The binder covers a mostly helical surface of extracellular globin-4 from Oligochaeta, where hydrophobic side chains lie among histidines and charged residues. All structures and outcomes here come from computer prediction, not from experiment.

The target sequence is: ADDEDCCSYEDRREIRHIWDDVWSSSFTDRRVAIVRAVFDDLFKHYPTSKALFERVKIDEPESGEFKSHLVRVANGLDLLINLLDDTLVLQSHLGHLADQHIQRKGVTKEYFRGIGEAFARVLPQVLSCFNVDAWNRCFHRLVARIAKDLP

The starting design, a 68-residue minibinder, is: GLRKLMKDLVKLLKDVKDPTPEEVIKILEDNGYDLEEVRKELEKNGYLPDEVYQFIEALSYKDAFFPN

In silico complex, binder last:
């Protein structure tokens, strides 16, 4: 039953509450800090993925370019979470993101799994009573569509 | 706010193939958006001020997880 309820109605409600706690911080600094920690975790466990961030100046992690990327990821994820109940709109947007990533050299399903693992390690450290299983089911649904045609 | 803006953009762009920055701006203008207010909302949410590519990144193809 749980496996067949990937990102269920109850999971989506849980995810919105979890993410609203992150988002309701009135400043972008918390959003940026969380995403920065996620990418730090990704780079620690998948060091080769770091090469995919040269355009955003990963070697200057305090640069405006890298901070802007963190902002874009945080805001993009917020959009996906808020679309979880808008199935047709969500699928259209996921297809768009899939097209973006298939065009980028070196992006793989494994790296998307790595981002998922990074969120699962980071979010419990900063959120009380974090439901990692609900997060993983919903995040996996989103990522599976985005990474569908990746190597 | 930002959530409404981004949801509106997804809906407006869902049938548009390969939108250029100019096309995104035109679609926003044609649908009654005040571009100065859009820019200010993006800046409030951490986007860098006063850059056309920032606007493009917020509105078209720059919300990817892997940026290269």
């Amino acid at each position: 039953a749980d496996d067949e309820d990937c990102c269920s109605y109850e999971d989506r409600r849980e995810i919105r509450h979890i993410w609203d706690d992150v988002w309701s911080s009135s400043f972008t600094d918390r959003r940026v800090a969380i995403v920065r920690a996620v990418f730090d975790d990704l780079f620690k466990h998948y060091p080769t993925s770091k090469a995919l961030f040269e355009r955003v100046k990963i070697d200057e992690p305090e640069s405006g370019e890298f901070k802007s990327h963190l902002v874009r990821v945080a805001n993009g994820l917020d959009l996906l979470i808020n679309l979880l109940d808008d199935t047709l709109v969500l699928q259209s947007h996921l297809g768009h993101l899939a097209d973006q990533h298939i065009q980028r050299k070196g992006v793989t399903k494994e790296y998307f799994r790595g981002i998922g693992e990074a969120f699962a390690r980071v979010l419990p450290q900063v959120l009380s009573c974090f439901n990692v299983d609900a997060w993983n089911r919903c995040f996996h649904r989103l990522v599976a569509r985005i990474a569908k045609d990746l190597p | 706010g930002l959530r409404k803006l981004m949801k509106d953009l997804v809906k407006l762009l869902k049938d548009v193939k390969d939108p250029t920055p100019e096309e995104v701006i035109k679609i926003l203008e044609d649908n009654g958006y005040d571009l100065e207010e859009v820019r200010k909302e993006l800046e409030k949410n951490g986007y860098l001020p006063d850059e056309v590519y920032q606007f493009i990144e917020a509105l078209s193809y720059k919300d990817a997880f892997f940026p290269n």

Each variant is compared with the parent, the best design so far. Changed residues always belong to the binder, and the residues they contact to the target.

What happens with arginine in place of Met6, which rests on the target's Leu79, and glutamate in place of Tyr47, which lies against Val71 and hydrogen-bonds to Asn75? The pair is predicted to weaken binding. No reliable pose emerges, perhaps because both changes put charge where nonpolar surfaces met.

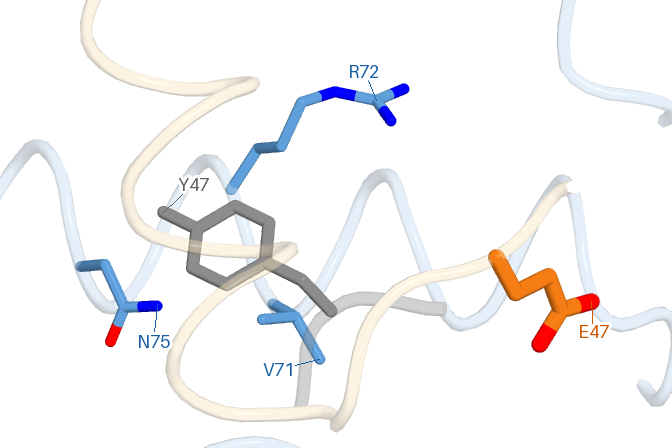
Glutamate in place of Tyr47, overlaid on the parent's pose near Val71, Arg72 and Asn75, with the old side chain gray, the new one orange and target residues blue. In every panel, a dashed line is a polar contact in that particular model; the discussion ignores those that don't recur across predictions.

What about alanine in place of Lys7, which forms a salt bridge with the target's Asp86, and methionine in place of Phe65, which nestles against Val73, His101, Phe112 and Ile115? The predicted effect is negative, and the binder's placement becomes uncertain. Losing either the charge pair or the ring could be responsible.

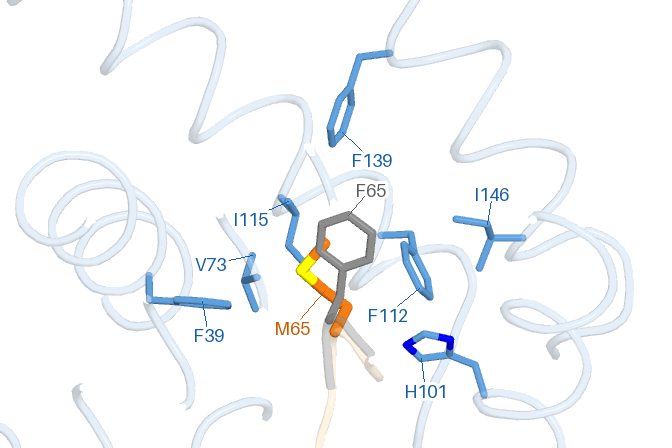
Methionine in place of Phe65, near the target's Val73, His101, Phe112 and Ile115.

How does glutamate in place of Tyr47 fare alongside glutamine in place of Ser60, which only grazes the target's His96 and Gln100? This variant underperforms badly in silico, without a dependable pose. Suspicion falls on the repeated loss of tyrosine's broad ring, though that change is never tested alone.

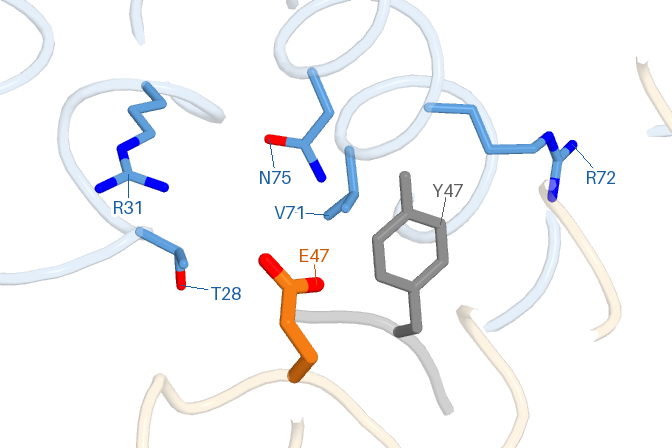
Glutamate in place of Tyr47, overlaid on the parent's pose near Arg31, Val71 and Asn75.

What if arginine in place of Met6, next to the target's Leu79, accompanies histidine in place of Phe65, next to Phe112 and Ile115? The variant comes out far behind in the prediction, and its position is unresolved. Histidine keeps a ring but is smaller and more polar, plausibly a poor match for those oily neighbors.

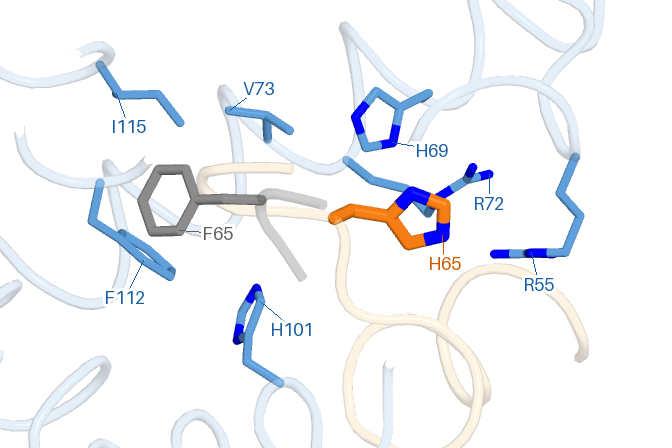
Histidine in place of Phe65, overlaid on the parent's pose near Val73, Phe112 and Ile115.

Binder Asn45 hydrogen-bonds to the target's Arg31, and Pro67 sits against Phe53, Val56 and His69. What follows from glutamate in place of Asn45 and asparagine in place of Pro67? They are predicted to diminish binding, leaving no trustworthy pose. Proline may matter both as a nonpolar contact and as a brace for the tail.

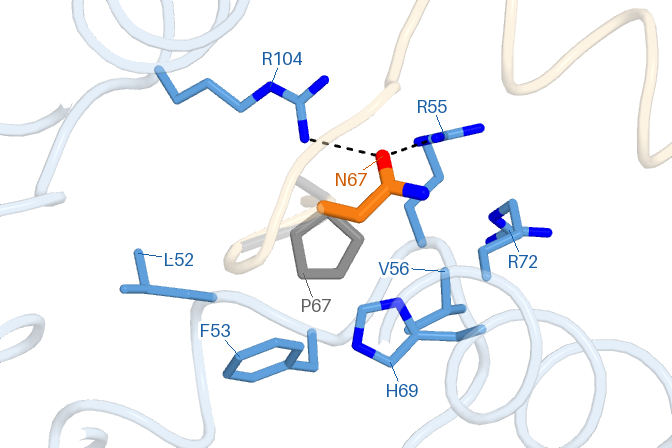
Asparagine in place of Pro67, near the target's Phe53, Val56 and His69.

Binder Gly46 just brushes the target's Thr28 and Val71, while Ala64 touches His101. What do isoleucine in place of Gly46 and glutamine in place of Ala64 do? The variant underperforms in silico and cannot be placed with confidence. Glycine allows backbone turns that isoleucine resists, which offers one possible explanation.

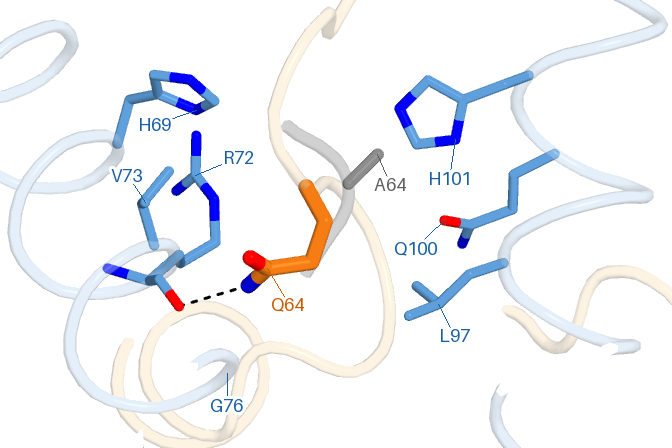
Glutamine in place of Ala64, near the target's Leu97, Gln100 and His101.

Binder Gln54 has no lasting contact, whereas Phe66 fills a target pocket that includes Leu42, Leu52, Phe53, Tyr111 and Phe112. How do histidine in place of Gln54 and methionine in place of Phe66 compare? Predicted binding is essentially unchanged, so the parent stays. His54 remains unengaged. Met66 misses Leu42 and Leu52 but keeps the other pocket contacts, suggesting that a flexible hydrophobic chain can serve here.

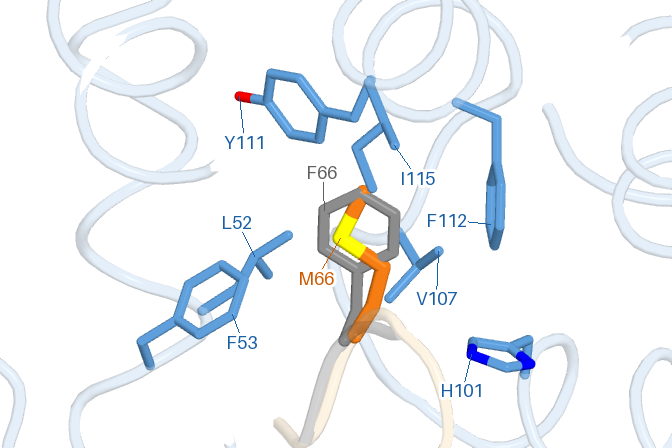
Methionine in place of Phe66, among the target's Leu52, Phe53, Tyr111 and Phe112.

What comes of glycine in place of Leu48, which skims the target's Gly64 and Ser68, and aspartate in place of the unengaged Gln54? The variant draws level in the prediction and is not kept. Asp54 gains a salt bridge with Arg72, while Gly48 makes no stable contact and Ala64 leaves His101. These effects may cancel, or each may be small.

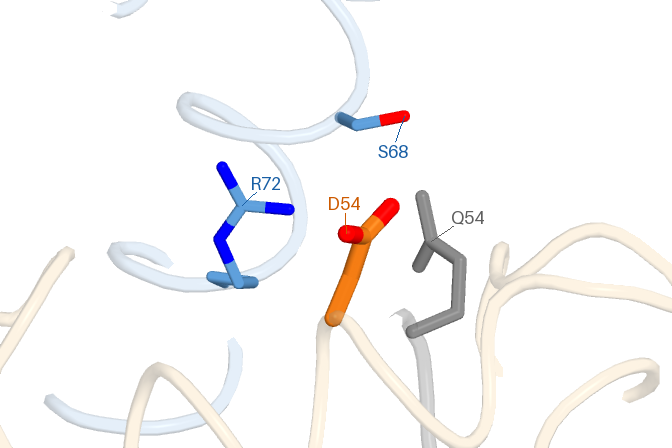
Aspartate in place of Gln54, near the target's Ser68 and Arg72.

And valine in place of Ala64, beside the target's His101, with tyrosine in place of Phe66, in the pocket around Phe53? The predicted effect is neutral, and the parent stands. Val64 still touches His101. Tyr66 keeps most pocket contacts and hydrogen-bonds to the backbone of Tyr111, which probably makes its hydroxyl tolerable there.

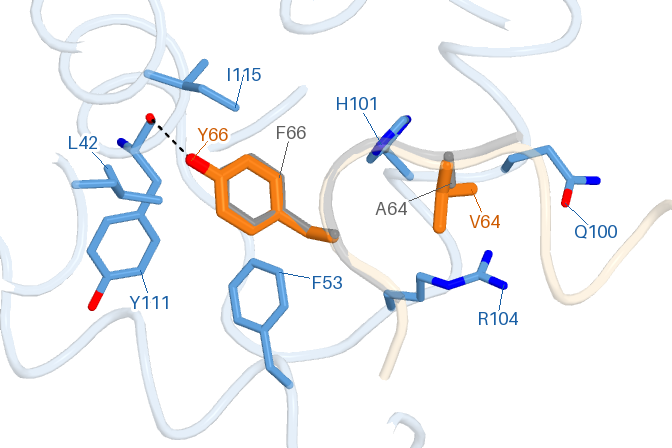
Tyrosine in place of Phe66 and valine in place of Ala64, near the target's Phe53, His101 and Tyr111.

Binder Asp63 only lightly meets the target around Arg72 and Leu97. What results from glutamate in place of Asp63, plus alanine in place of the unengaged Gln54? The pair is predicted to strengthen binding greatly and becomes the parent. The binder shifts, Glu63 hydrogen-bonds to His69 and pairs with Arg72, and Ala54 grazes Val71, Arg72 and Asn75. The longer acid may reach its partners more easily, or the smaller alanine may let its helix settle differently.

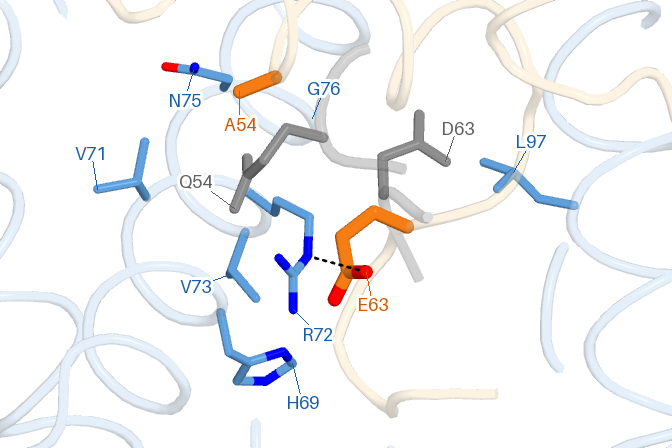
Glutamate in place of Asp63 and alanine in place of Gln54, near the target's His69, Val71, Arg72 and Asn75.

Binder Tyr47 now lies against the target's Trp23 and Asn75 and hydrogen-bonds to Asp78, while Pro67 still meets Phe53, Val56 and His69. What about phenylalanine in place of Tyr47 and arginine in place of Pro67? The predicted effect is strongly negative. The pose moves, Phe47 has no hydroxyl for Asp78, and Arg67 lands near Arg55 and Arg72, where repulsion is likely.

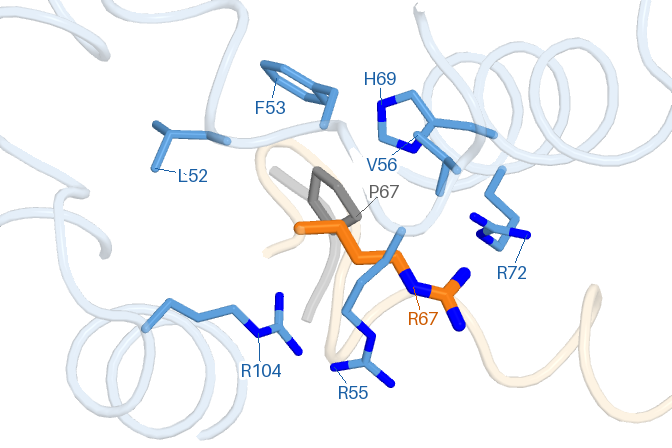
Arginine in place of Pro67, near the target's Phe53, Arg55, Val56 and Arg72.

Binder Lys14 has a backbone-mediated hydrogen bond with the target's His96, and Asn68 contacts Arg55 and Arg104. How do leucine in place of Lys14 and isoleucine in place of Asn68 perform? They come out far behind in the prediction. The binder shifts, Leu14 touches Ser92, and Ile68 enters Phe66's pocket, while Phe66 reaches Leu77 and Leu80. An extra hydrophobic residue may pull the tail out of register.

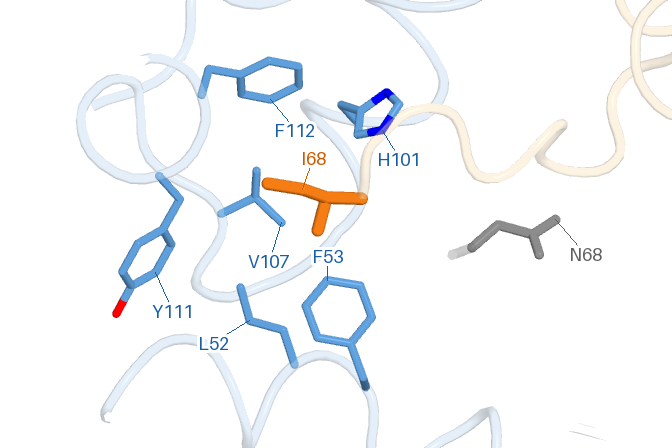
Isoleucine in place of Asn68, with the parent overlaid on the new pose near Leu52, Phe53 and Tyr111.

What happens with tyrosine in place of Leu13 and leucine in place of Val16, both at the fringe of the target's His96? They are predicted to diminish binding sharply. Neither new residue holds a target contact, so the interface explains little. The larger side chains might disturb the binder's own fold.

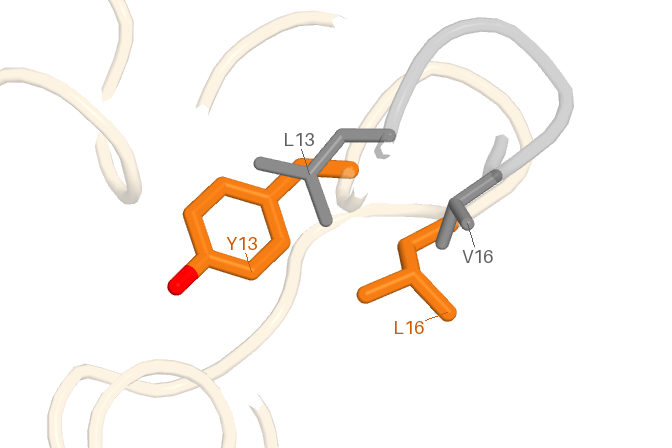
Tyrosine in place of Leu13 and leucine in place of Val16, with no target residue close enough to show.

In this parent, Gly46 makes a backbone hydrogen bond to the target's Arg31, and Tyr61 rests on His93, His96 and Leu97. What of isoleucine in place of Gly46 with arginine in place of Tyr61? The variant underperforms heavily in silico, with no credible pose. Either a strained turn or the loss of aromatic packing could account for it.

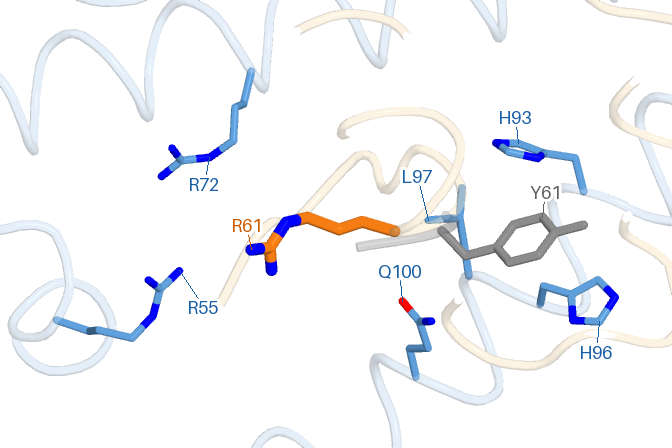
Arginine in place of Tyr61, overlaid on the parent's pose near His93, His96 and Leu97.

Binder Ala58 hardly reaches the target's Asn75, Gly76 and Leu79, and Glu63 engages His69 and Arg72. What do valine in place of Ala58 and aspartate in place of Glu63 bring? They are predicted to boost binding, and this variant becomes the parent. Val58 fits against Arg72, Asn75, Gly76 and Leu79, probably filling spare room. Asp63 keeps glutamate's partners and adds a salt bridge with Arg55, so the longer acid is apparently not required.

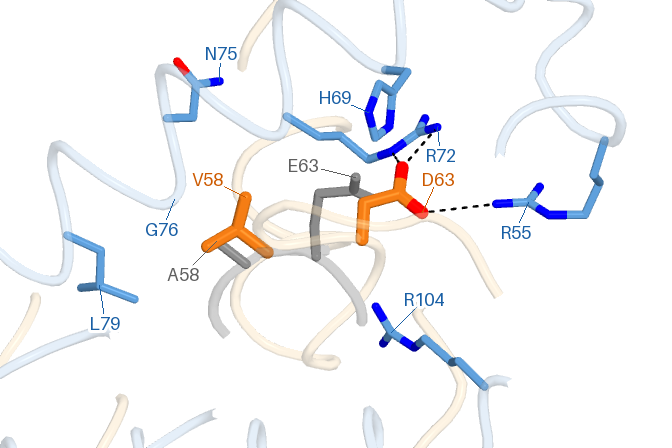
Aspartate in place of Glu63 and valine in place of Ala58, near the target's Arg55, His69, Arg72 and Leu79.

Binder Glu51 and Glu57 form salt bridges with the target's Arg31 and Arg72, respectively. What is the effect of leucine in place of Glu51 and phenylalanine in place of Glu57? They are predicted to weaken binding substantially. Leu51 loses touch with the target, and Phe57 meets Leu79 instead. That hydrophobic contact seems poor compensation for the lost charge pairs.

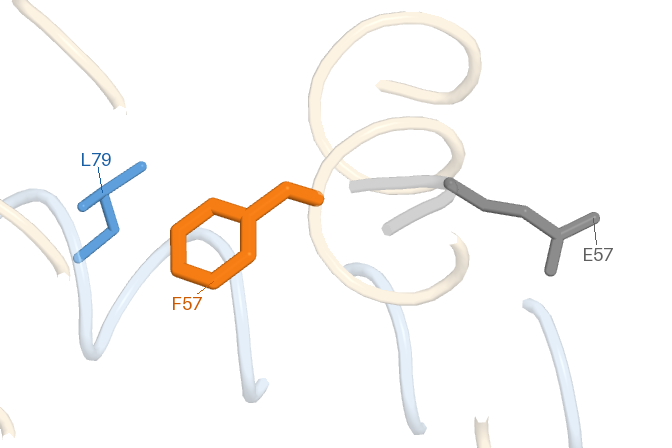
Phenylalanine in place of Glu57, with the parent overlaid on the new pose near Leu79.

How about isoleucine in place of Lys14, bonded to the target's His96, and glutamine in place of Leu48, now against Thr28? The variant ties with the parent in silico and is set aside. Ile14 keeps the His96 bond and touches Ser92, while Gln48 stays on Thr28 and hydrogen-bonds to Ser26's backbone. Both positions appear tolerant.

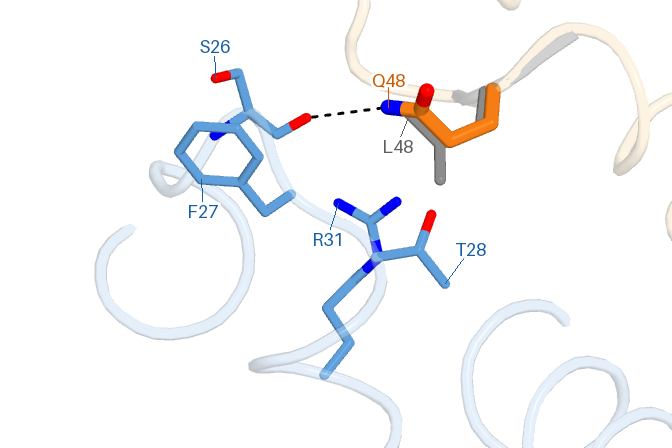
Glutamine in place of Leu48, near the target's Ser26 and Thr28.

Binder Asn45 now has a backbone hydrogen bond with the target's Trp23, and Val58 sits over Gly76 and its neighbors. What follows from valine in place of Asn45 and threonine in place of Val58? The predicted effect is markedly negative. Val45 preserves the bond, but Thr58 loses Arg72 and Gly76. A hydroxyl may suit this snug spot less than a methyl, though Val45 could also contribute.

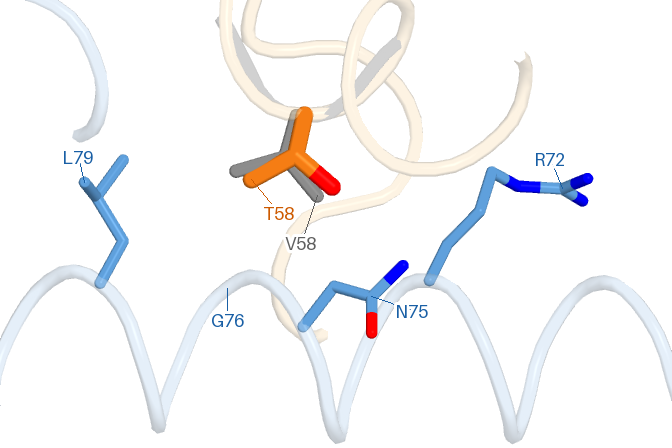
Threonine in place of Val58, near the target's Arg72, Asn75, Gly76 and Leu79.

Binder Val10 lies among the target's Leu79, Leu83, Val89 and His93. How does tryptophan in place of Val10 fare with serine in place of Leu48, beside Thr28? The pair comes out far behind in the prediction. Trp10 leaves both leucines and reaches Ser92 and His96, while Ser48 scarcely meets Thr28. Since position 48 accepts other changes, tryptophan's bulk is the likelier cause.

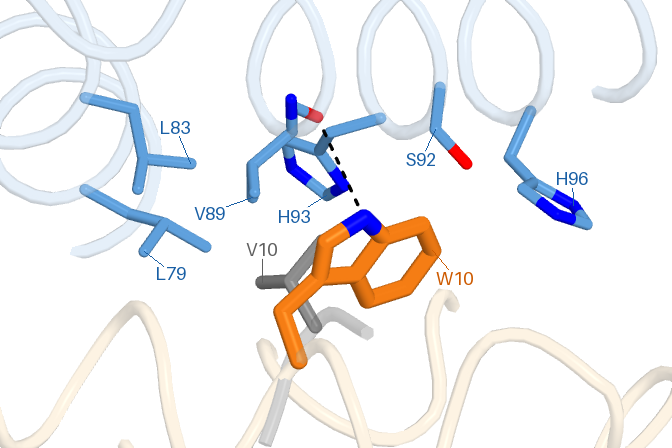
Tryptophan in place of Val10, near the target's Leu79, Leu83, Ser92 and His96.

The best design overall differs from the start only by alanine in place of Gln54 and valine in place of Ala58. It far outperforms the start in silico, with a confidently modelled interface.

Its sequence is: GLRKLMKDLVKLLKDVKDPTPEEVIKILEDNGYDLEEVRKELEKNGYLPDEVYAFIEVLSYKDAFFPN

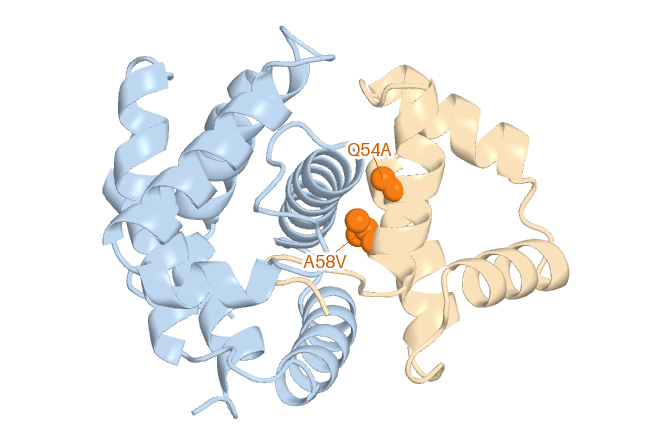
The final complex, with the target pale blue, the binder pale orange and side chains that differ from the start as orange spheres.

The predictions favor a binder whose tail buries hydrophobic side chains in the target: phenylalanine at 65, phenylalanine, tyrosine or methionine at 66, and proline at 67, followed by a polar residue at 68. They favor acids at binder positions 51, 57 and 63, facing the target's Arg31, Arg72 and Arg55. Around the target's Leu79, they favor the binder's Met6 and compact valines at 10 and 58. They also favor keeping the binder's small Ala54, its Gly46 turn, Lys7 opposite the target's Asp86, and tyrosines at 47 and 61, against the target's Trp23 and His96 respectively.

Because changes come in pairs, these preferences are inferences. The predictions argue against added positive charge near the target's arginines, polar groups at snug nonpolar contacts, hydrophobic replacements for paired acids, and extra bulk at binder positions 10, 13 and 16.